# Reshaping a minibinder against Cas2, mutation by mutation

A phenylalanine sits on a strand of the bacterial CRISPR-associated endoribonuclease Cas2, with hydrophobic neighbours beside it and charged residues nearby. A 91-residue minibinder was modelled with its first two helices lying across this patch.

Target sequence: MINNSIDIMRMIVFFDLPTITVKNKRDYVRFRKFLIKDGFDMIQWSVYCRIIAGKDSEESHFKRIKDNLPPEGSVRCLTVTEKQYASIEILVGKPKRQEIKVGGTQLLLF

Starting binder: SEMDVYIQNELGGINSLVQILKAIVRSPAVTSPPTRANVAILKKFLEGTFARVKNLLKDRTSDTAKAQKKELKALYKMFKDLVGEFERKNA

Predicted complex (target, then binder):
């Protein structure tokens, strides 16, 4: 019997970005805003996760991540099955973060 | 302090990735090529992050820094144990 169901997966993006200069901080905020707009949920300040339905969806998100990479730092991404993800024990809730607003008075502290 | 907050966030990130590694290593697909690739990616990233956070902490002596060093050591032990478990399962 051929199974035509779409495999449900989770894409995990994690990164180490510089935060020394004002430009670094702006690039960090831009990348995080991109991930949120692309449907990723924050697990931790540098770890984001999204549901992916099938290989075509995975390729599309991966391409958009590549097109939106910050100019410096390291970004890594991997995909796990929903079965693998379901066994993950997230014992620490999402961290509170300070907002960075372009032109605003607040900066994201790292 | 600002550095204390930064280090604590890095430890939270490490913890999250170690839990993801645990789920991957303990999954039925532990010997599959995609799983081996995922473990390699996580291992390389975590090794770099552990080294960087250890360096940030090395000369700090406050009570907060002492607690952060202890947390980092515990996370590192978990990480190394999981890598060892993975390697044994893929021997």
């Amino acid at each position: 019997m051929i199974n035509n169901s779409i495999d449900i997966m989770r894409m995990i993006v994690f990164f180490d970005l510089p935060t020394i200069t004002v430009k670094n901080k702006r690039d960090y905020v831009r990348f995080r805003k991109f991930l949120i707009k692309d449907g990723f949920d924050m697990i931790q300040w540098s770890v984001y996760c999204r549901i992916i339905a099938g290989k075509d969806s995975e390729e599309s998100h991966f391409k958009r991540i590549k097109d939106n990479l910050p100019p410096e730092g390291s970004v890594r991404c991997l995909t796990v099955t929903e079965k693998q993800y379901a066994s993950i024990e997230i014992l620490v809730g999402k961290p509170k973060r300070q907002e960075i607003k372009v032109g605003g008075t607040q900066l994201l502290l790292f | 302090s600002e550095m204390d907050v930064y280090i604590q966030n890095e430890l939270g990130g490490i913890n999250s990735l170690v839990q993801i590694l645990k789920a991957i290593v303990r999954s039925p697909a532990v010997t599959s090529p995609p799983t081996r690739a995922n473990v390699a990616i996580l291992k390389k990233f975590l090794e770099g992050t552990f080294a960087r956070v250890k360096n940030l902490l090395k000369d700090r002596t406050s009570d907060t820094a002492k607690a952060q060093k202890k947390e980092l050591k515990a996370l590192y032990k978990m990480f190394k144990d999981l890598v060892g478990e993975f390697e044994r399962k893929n021997a």

Every structure and binding effect described here was predicted by computation, not measured.

At the start, binder L17, I41, L42 and F45 gathered around that phenylalanine, Cas2's F14. A script chose the mutations, and each variant was built on and compared with the baseline, the best design so far. Mutated positions always belong to the binder.

## N9F and N38F

Changing N to F at both positions 9 and 38 was predicted to diminish binding greatly. N9, on helix 1, had rested against target W45, while N38, on helix 2, had touched target L78 and hydrogen-bonded to the backbone of T79. The variant could not be placed reliably on Cas2. Phenylalanine is bulkier and cannot make that hydrogen bond, but either mutation could have been responsible.

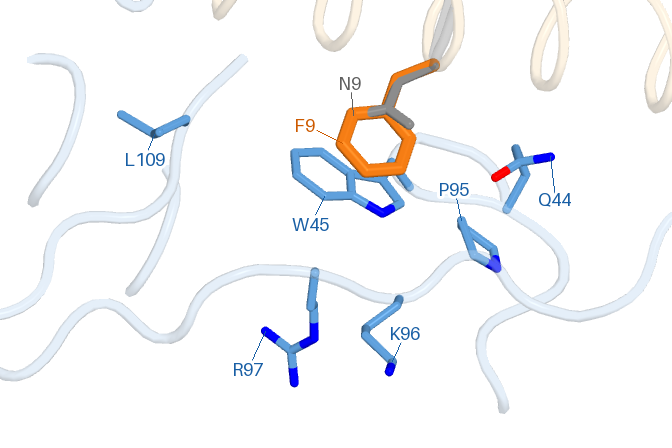
N9F laid onto the earlier pose near target W45 and P95, with the old side chain gray, the new one orange and target residues blue. Throughout, dashed lines are the polar contacts of just the one model drawn; the description keeps to bonds found in a majority of the models.

## Y6N and G13H

The variant with Y to N at position 6 and G to H at position 13 scored far below the baseline. On helix 1, Y6 had grazed target T19, and G13 had grazed target Q44 and V47. No trustworthy binding arrangement remained. Histidine may have needed more room than glycine left, though the two effects could not be separated.

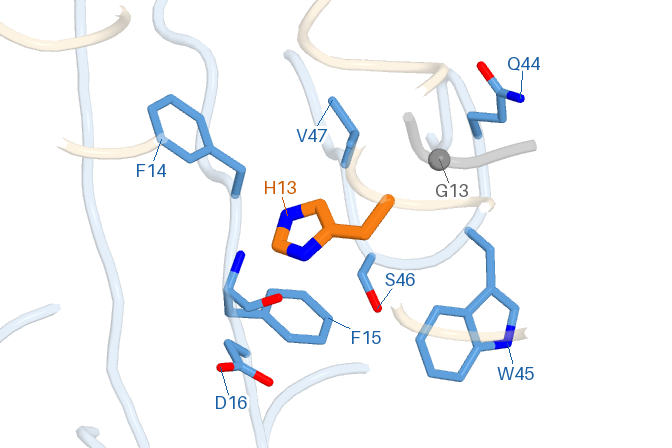
G13H beside target Q44, W45 and V47.

## R52K

Swapping R to K at position 52 was predicted to boost binding, and the variant became the baseline. Both side chains formed a salt bridge from helix 2 to target D16. Elsewhere, binder Y6 came to rest against target W45, which may have helped, since the local contacts did not explain the gain.

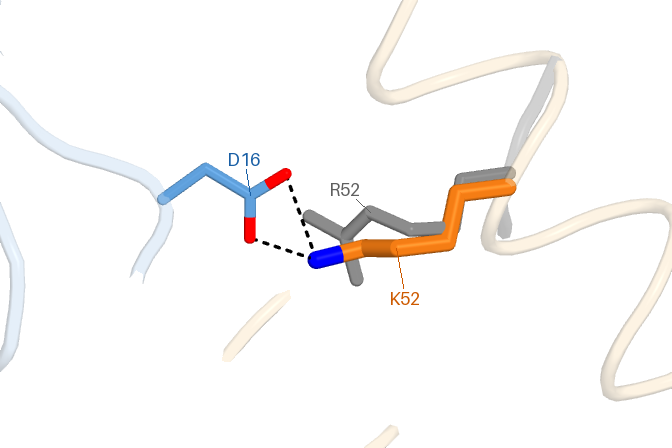
R52K with target D16.

## G13F

On its own, G to F at position 13 was predicted to be severely damaging. Glycine had made only glancing contact with target Q44, S46 and V47, and with phenylalanine the complex could no longer be modelled with confidence. Alongside the histidine variant, this suggested that helix 1 ran too close to Cas2 here to admit a ring.

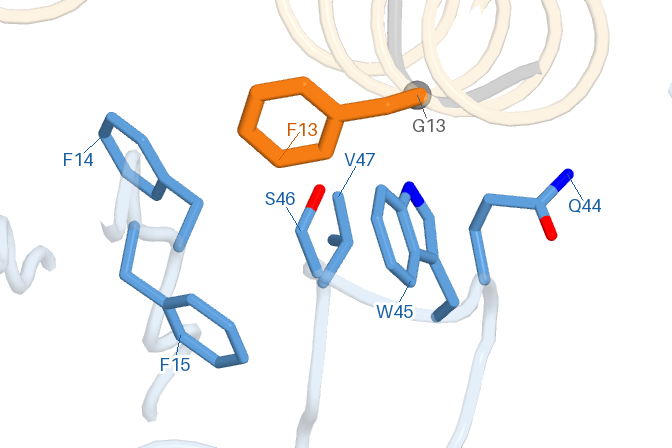
G13F laid onto the earlier pose, near target Q44, S46 and V47.

## K44D

The modelled interaction got stronger with K to D at position 44, and the mutation was kept. On helix 2, lysine had held a positive charge close to target R76. Aspartate formed a salt bridge with that arginine, plausibly turning repulsion into attraction. The gain came despite binder K22 losing touch with target L91.

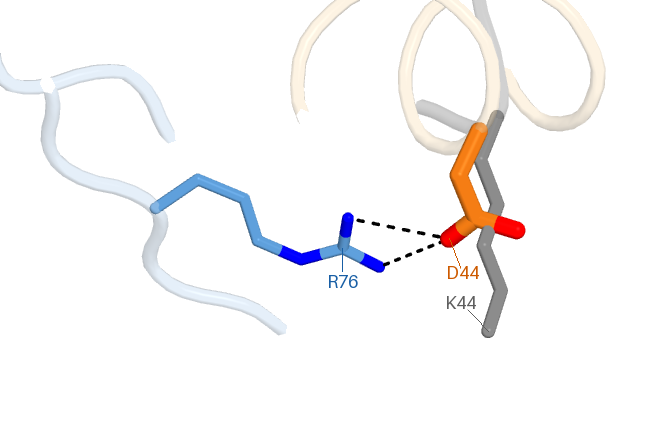
K44D with target R76.

## F45T

With F to T at position 45, the design was far inferior by the score. The helix 2 ring had lain against target F14, F15, D16 and R76. Threonine still touched F14 and hydrogen-bonded to R76, but apparently could not replace that broad, flat surface.

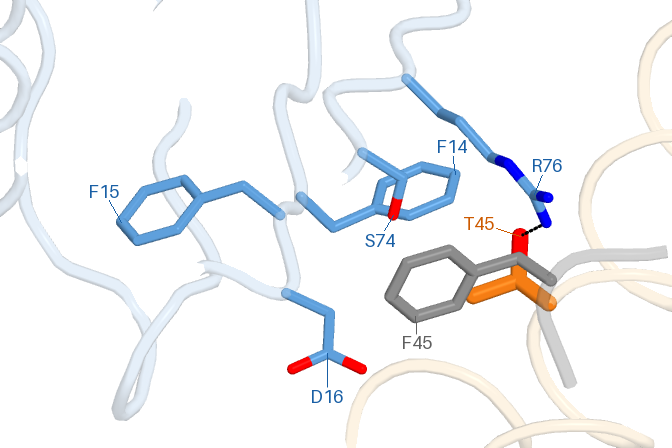
F45T among target F14, F15, D16 and R76.

## N9K

Mutating N to K at position 9 was predicted to be tolerated, with no clear gain, so the baseline stood. Like asparagine, lysine leaned on target W45, and preserving that contact may have been enough.

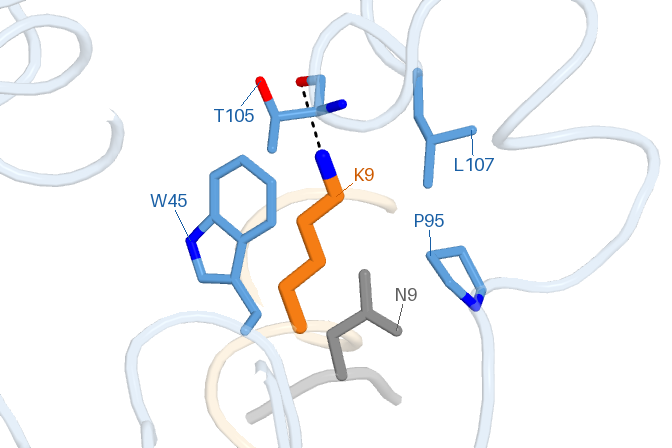
N9K near target W45 and P95.

## L17F

Predicted binding fell sharply with L to F at position 17. Leucine had nestled against target F14 and V47 from helix 1, whereas the variant found no dependable placement. Both residues are hydrophobic, so the likely problem was the ring's size and rigidity.

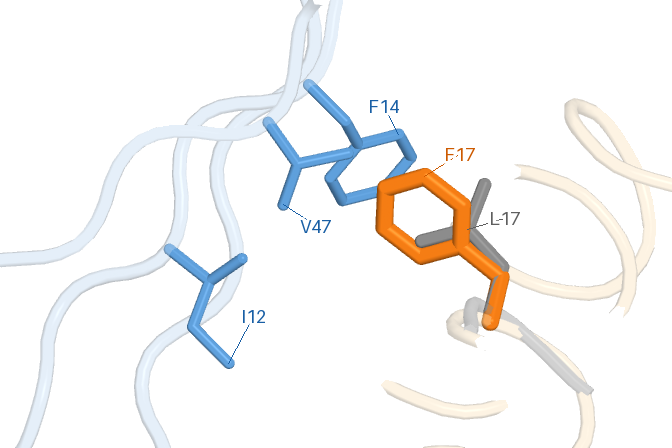
L17F beside target I12, F14 and V47.

## F45Y and T49M

Together, F to Y at position 45 and T to M at position 49 were predicted to be advantageous, and both were carried forward. Tyrosine preserved the ring's contacts and added a hydrogen bond to the backbone of target F15. A turn along helix 2, methionine reached target D16, where threonine had lacked a consistent partner. Either addition, or both, could have supplied the gain.

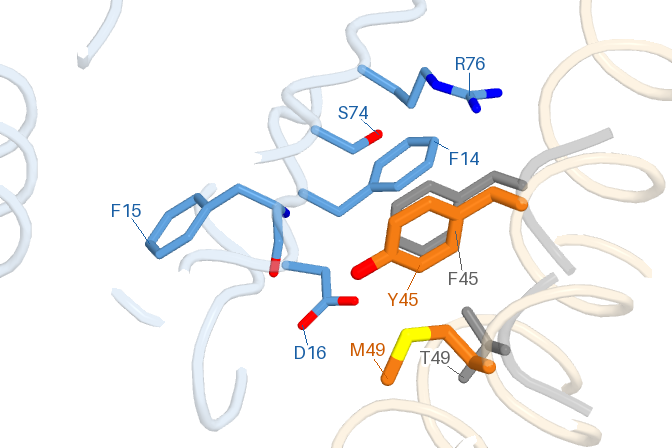
F45Y and T49M with target F14, F15, D16 and R76.

## S16A

The variant with S to A at position 16 scored above the baseline and replaced it. Both residues sat against target Q44, so the contacts offered no explanation. Alanine favors helices and is easier to bury than serine, which might have suited this spot on helix 1.

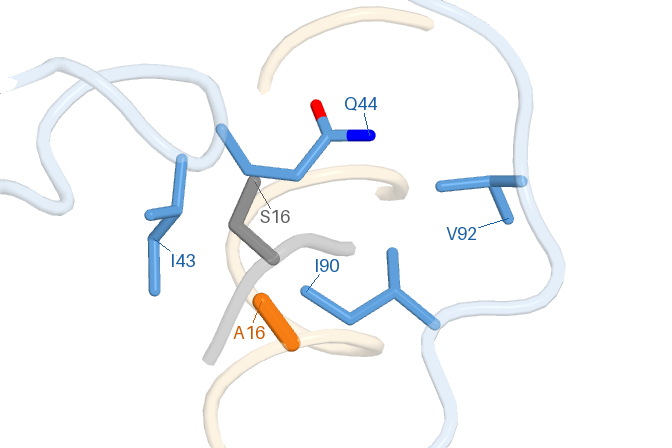
S16A near target I43, Q44 and V92.

## I20K

Changing I to K at position 20 made the modelled interaction much weaker. Isoleucine had extended from helix 1 to target I12 and I88, and with lysine the binder's placement became uncertain. Burying a charge among those hydrophobic side chains was probably too costly.

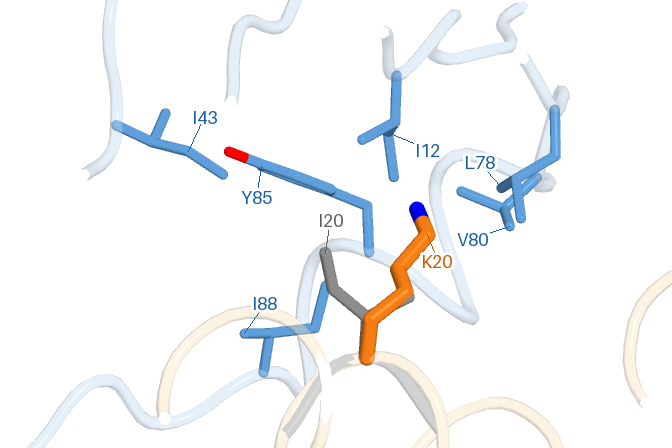
I20K laid onto the earlier pose, near target I12, V80 and I88.

## V5I

A change of V to I at position 5 scored level with the baseline and was not kept. Near the start of helix 1, valine had touched target K96. The larger isoleucine also reached target Q98, but extra contact at this edge seemed to matter little.

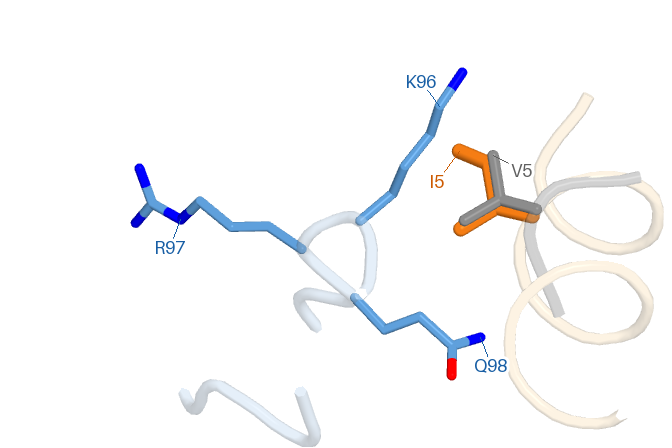
V5I beside target K96, R97 and Q98.

## I24L

Predicted binding hardly moved with I to L at position 24, so isoleucine stayed. This helix 1 residue traded target V80 for Q84. Meanwhile, binder T35 gained a hydrogen bond to target Q84, and binder Y6 parted from target Q98. These shifts may have roughly cancelled.

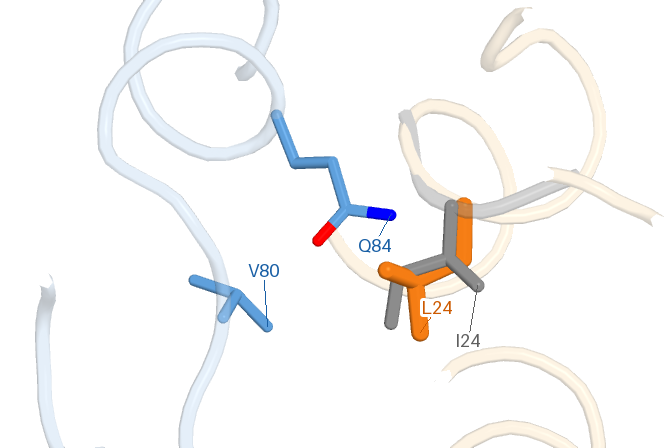
I24L with target V80 and Q84.

## Y45H

Switching Y to H at position 45 was predicted to be tolerated, without enough change to displace the baseline. Histidine still lay against target F14, F15 and R76. It lost the D16 contact and hydrogen-bonded to R76 in place of the F15 backbone. A smaller aromatic ring could apparently do much the same job.

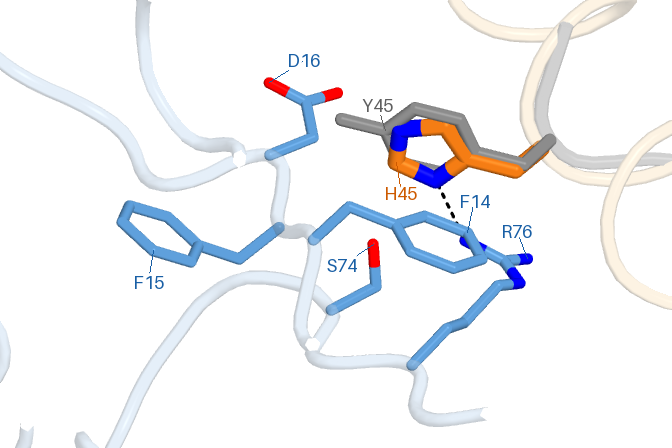
Y45H among target F14, F15, D16 and R76.

## Y45R

The variant carrying Y to R at position 45 scored far below the baseline. Arginine kept the hydrogen bond to target F15's backbone and gained a salt bridge to D16, but stopped packing against F15 and brought positive charge near R76. Binder Y6 and E10 also lost contacts. Repulsion and the missing ring probably outweighed the salt bridge.

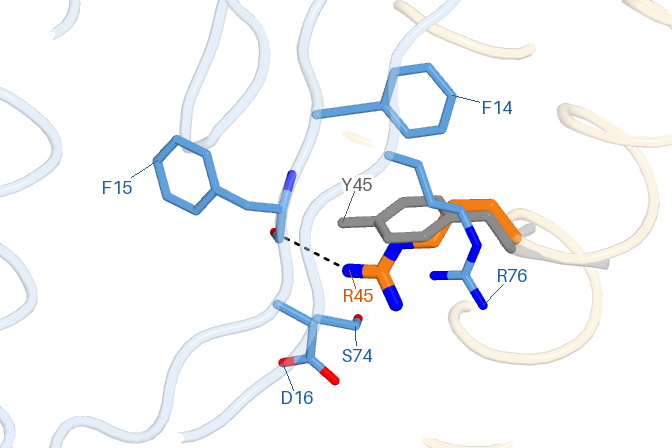
Y45R with target F14, D16 and R76.

## A23F

Mutating A to F at position 23 was predicted to diminish binding substantially. Alanine had tucked against target I88, whereas phenylalanine met S87. Further back along helix 1, Y6 lost target W45 and Q98, and N9 lost target P95, suggesting that the bulky ring had shifted the helix.

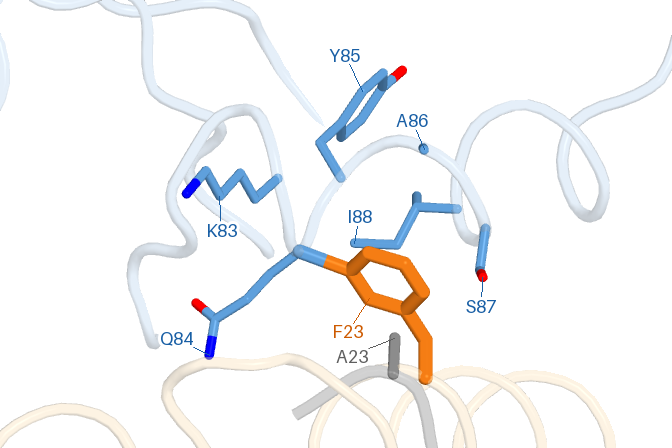
A23F near target Q84, S87 and I88.

## G12I

With G to I at position 12, the design was inferior by the score. Glycine had just brushed target Q44 and V92. Isoleucine made fuller contact with Q44, but binder Y6 and N9 lost the same partners as in the A23F variant. Added bulk may again have nudged helix 1.

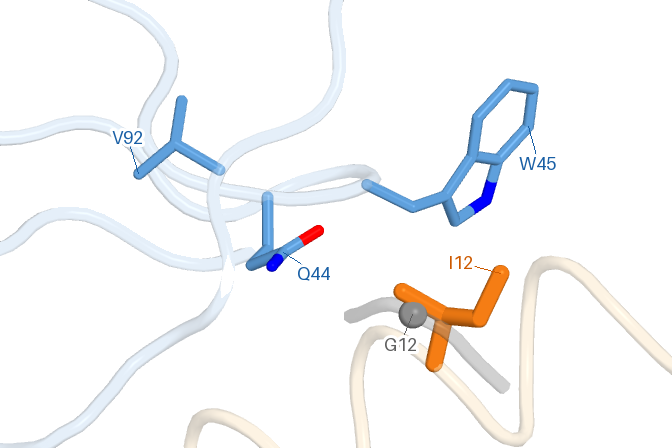
G12I beside target Q44, W45 and V92.

## N9H and Y45M

Combining N to H at position 9 with Y to M at position 45 was predicted to be highly damaging. Histidine retained target W45 but lost P95 and a hydrogen bond to the K96 backbone. Methionine retained target F14 and R76 but lost F15 and D16. Binder Y6 and E10 also shed contacts, although Q19 gained one with target L91. With losses at both sites, neither mutation could be singled out.

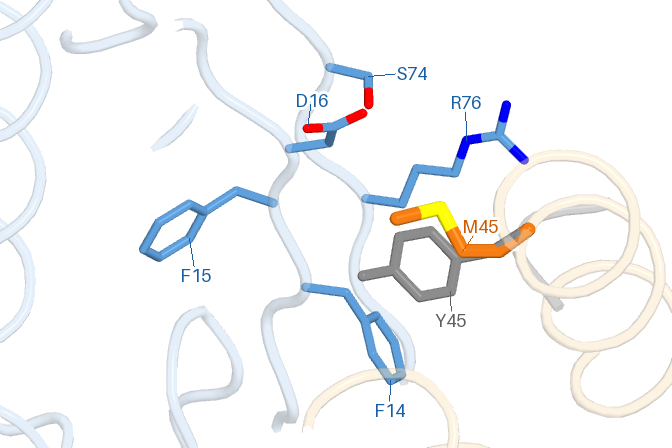
Y45M among target F14, F15, D16 and R76.

## The final design

The best design carried R52K, K44D, F45Y, T49M and S16A. It scored far above the start, and its interface was predicted with confidence.

Final sequence: SEMDVYIQNELGGINALVQILKAIVRSPAVTSPPTRANVAILKDYLEGMFAKVKNLLKDRTSDTAKAQKKELKALYKMFKDLVGEFERKNA

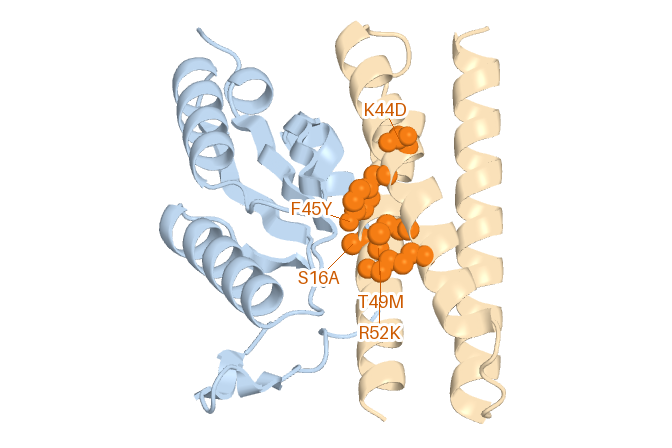
The final complex, with Cas2 pale blue, the binder pale orange and side chains that differ from the start as orange spheres.

## What Cas2 wants from a binder

The predictions favored a closely fitted hydrophobic core: binder L17 against target F14 and V47, and binder I20 against target I12 and I88. Binder I41 and L42 also covered F14 but were never varied, and position 24 accepted isoleucine or leucine. Position 45 did best with an aromatic ring, with tyrosine and histidine about equal alongside binder M49.

Around that core, the models favored complementary charges: aspartate at 44 facing target R76, and lysine at 52 facing target D16. Binder N9 and N38 supplied hydrogen bonds to the target backbone, though lysine was tolerated at 9.

Along helix 1, the predictions preferred small residues, with glycine at 12 and 13 and alanine at 16 and 23. They argued against bulk at 12, 13 or 23, phenylalanine at 17, a buried charge at 20, and positive charge beside target R76.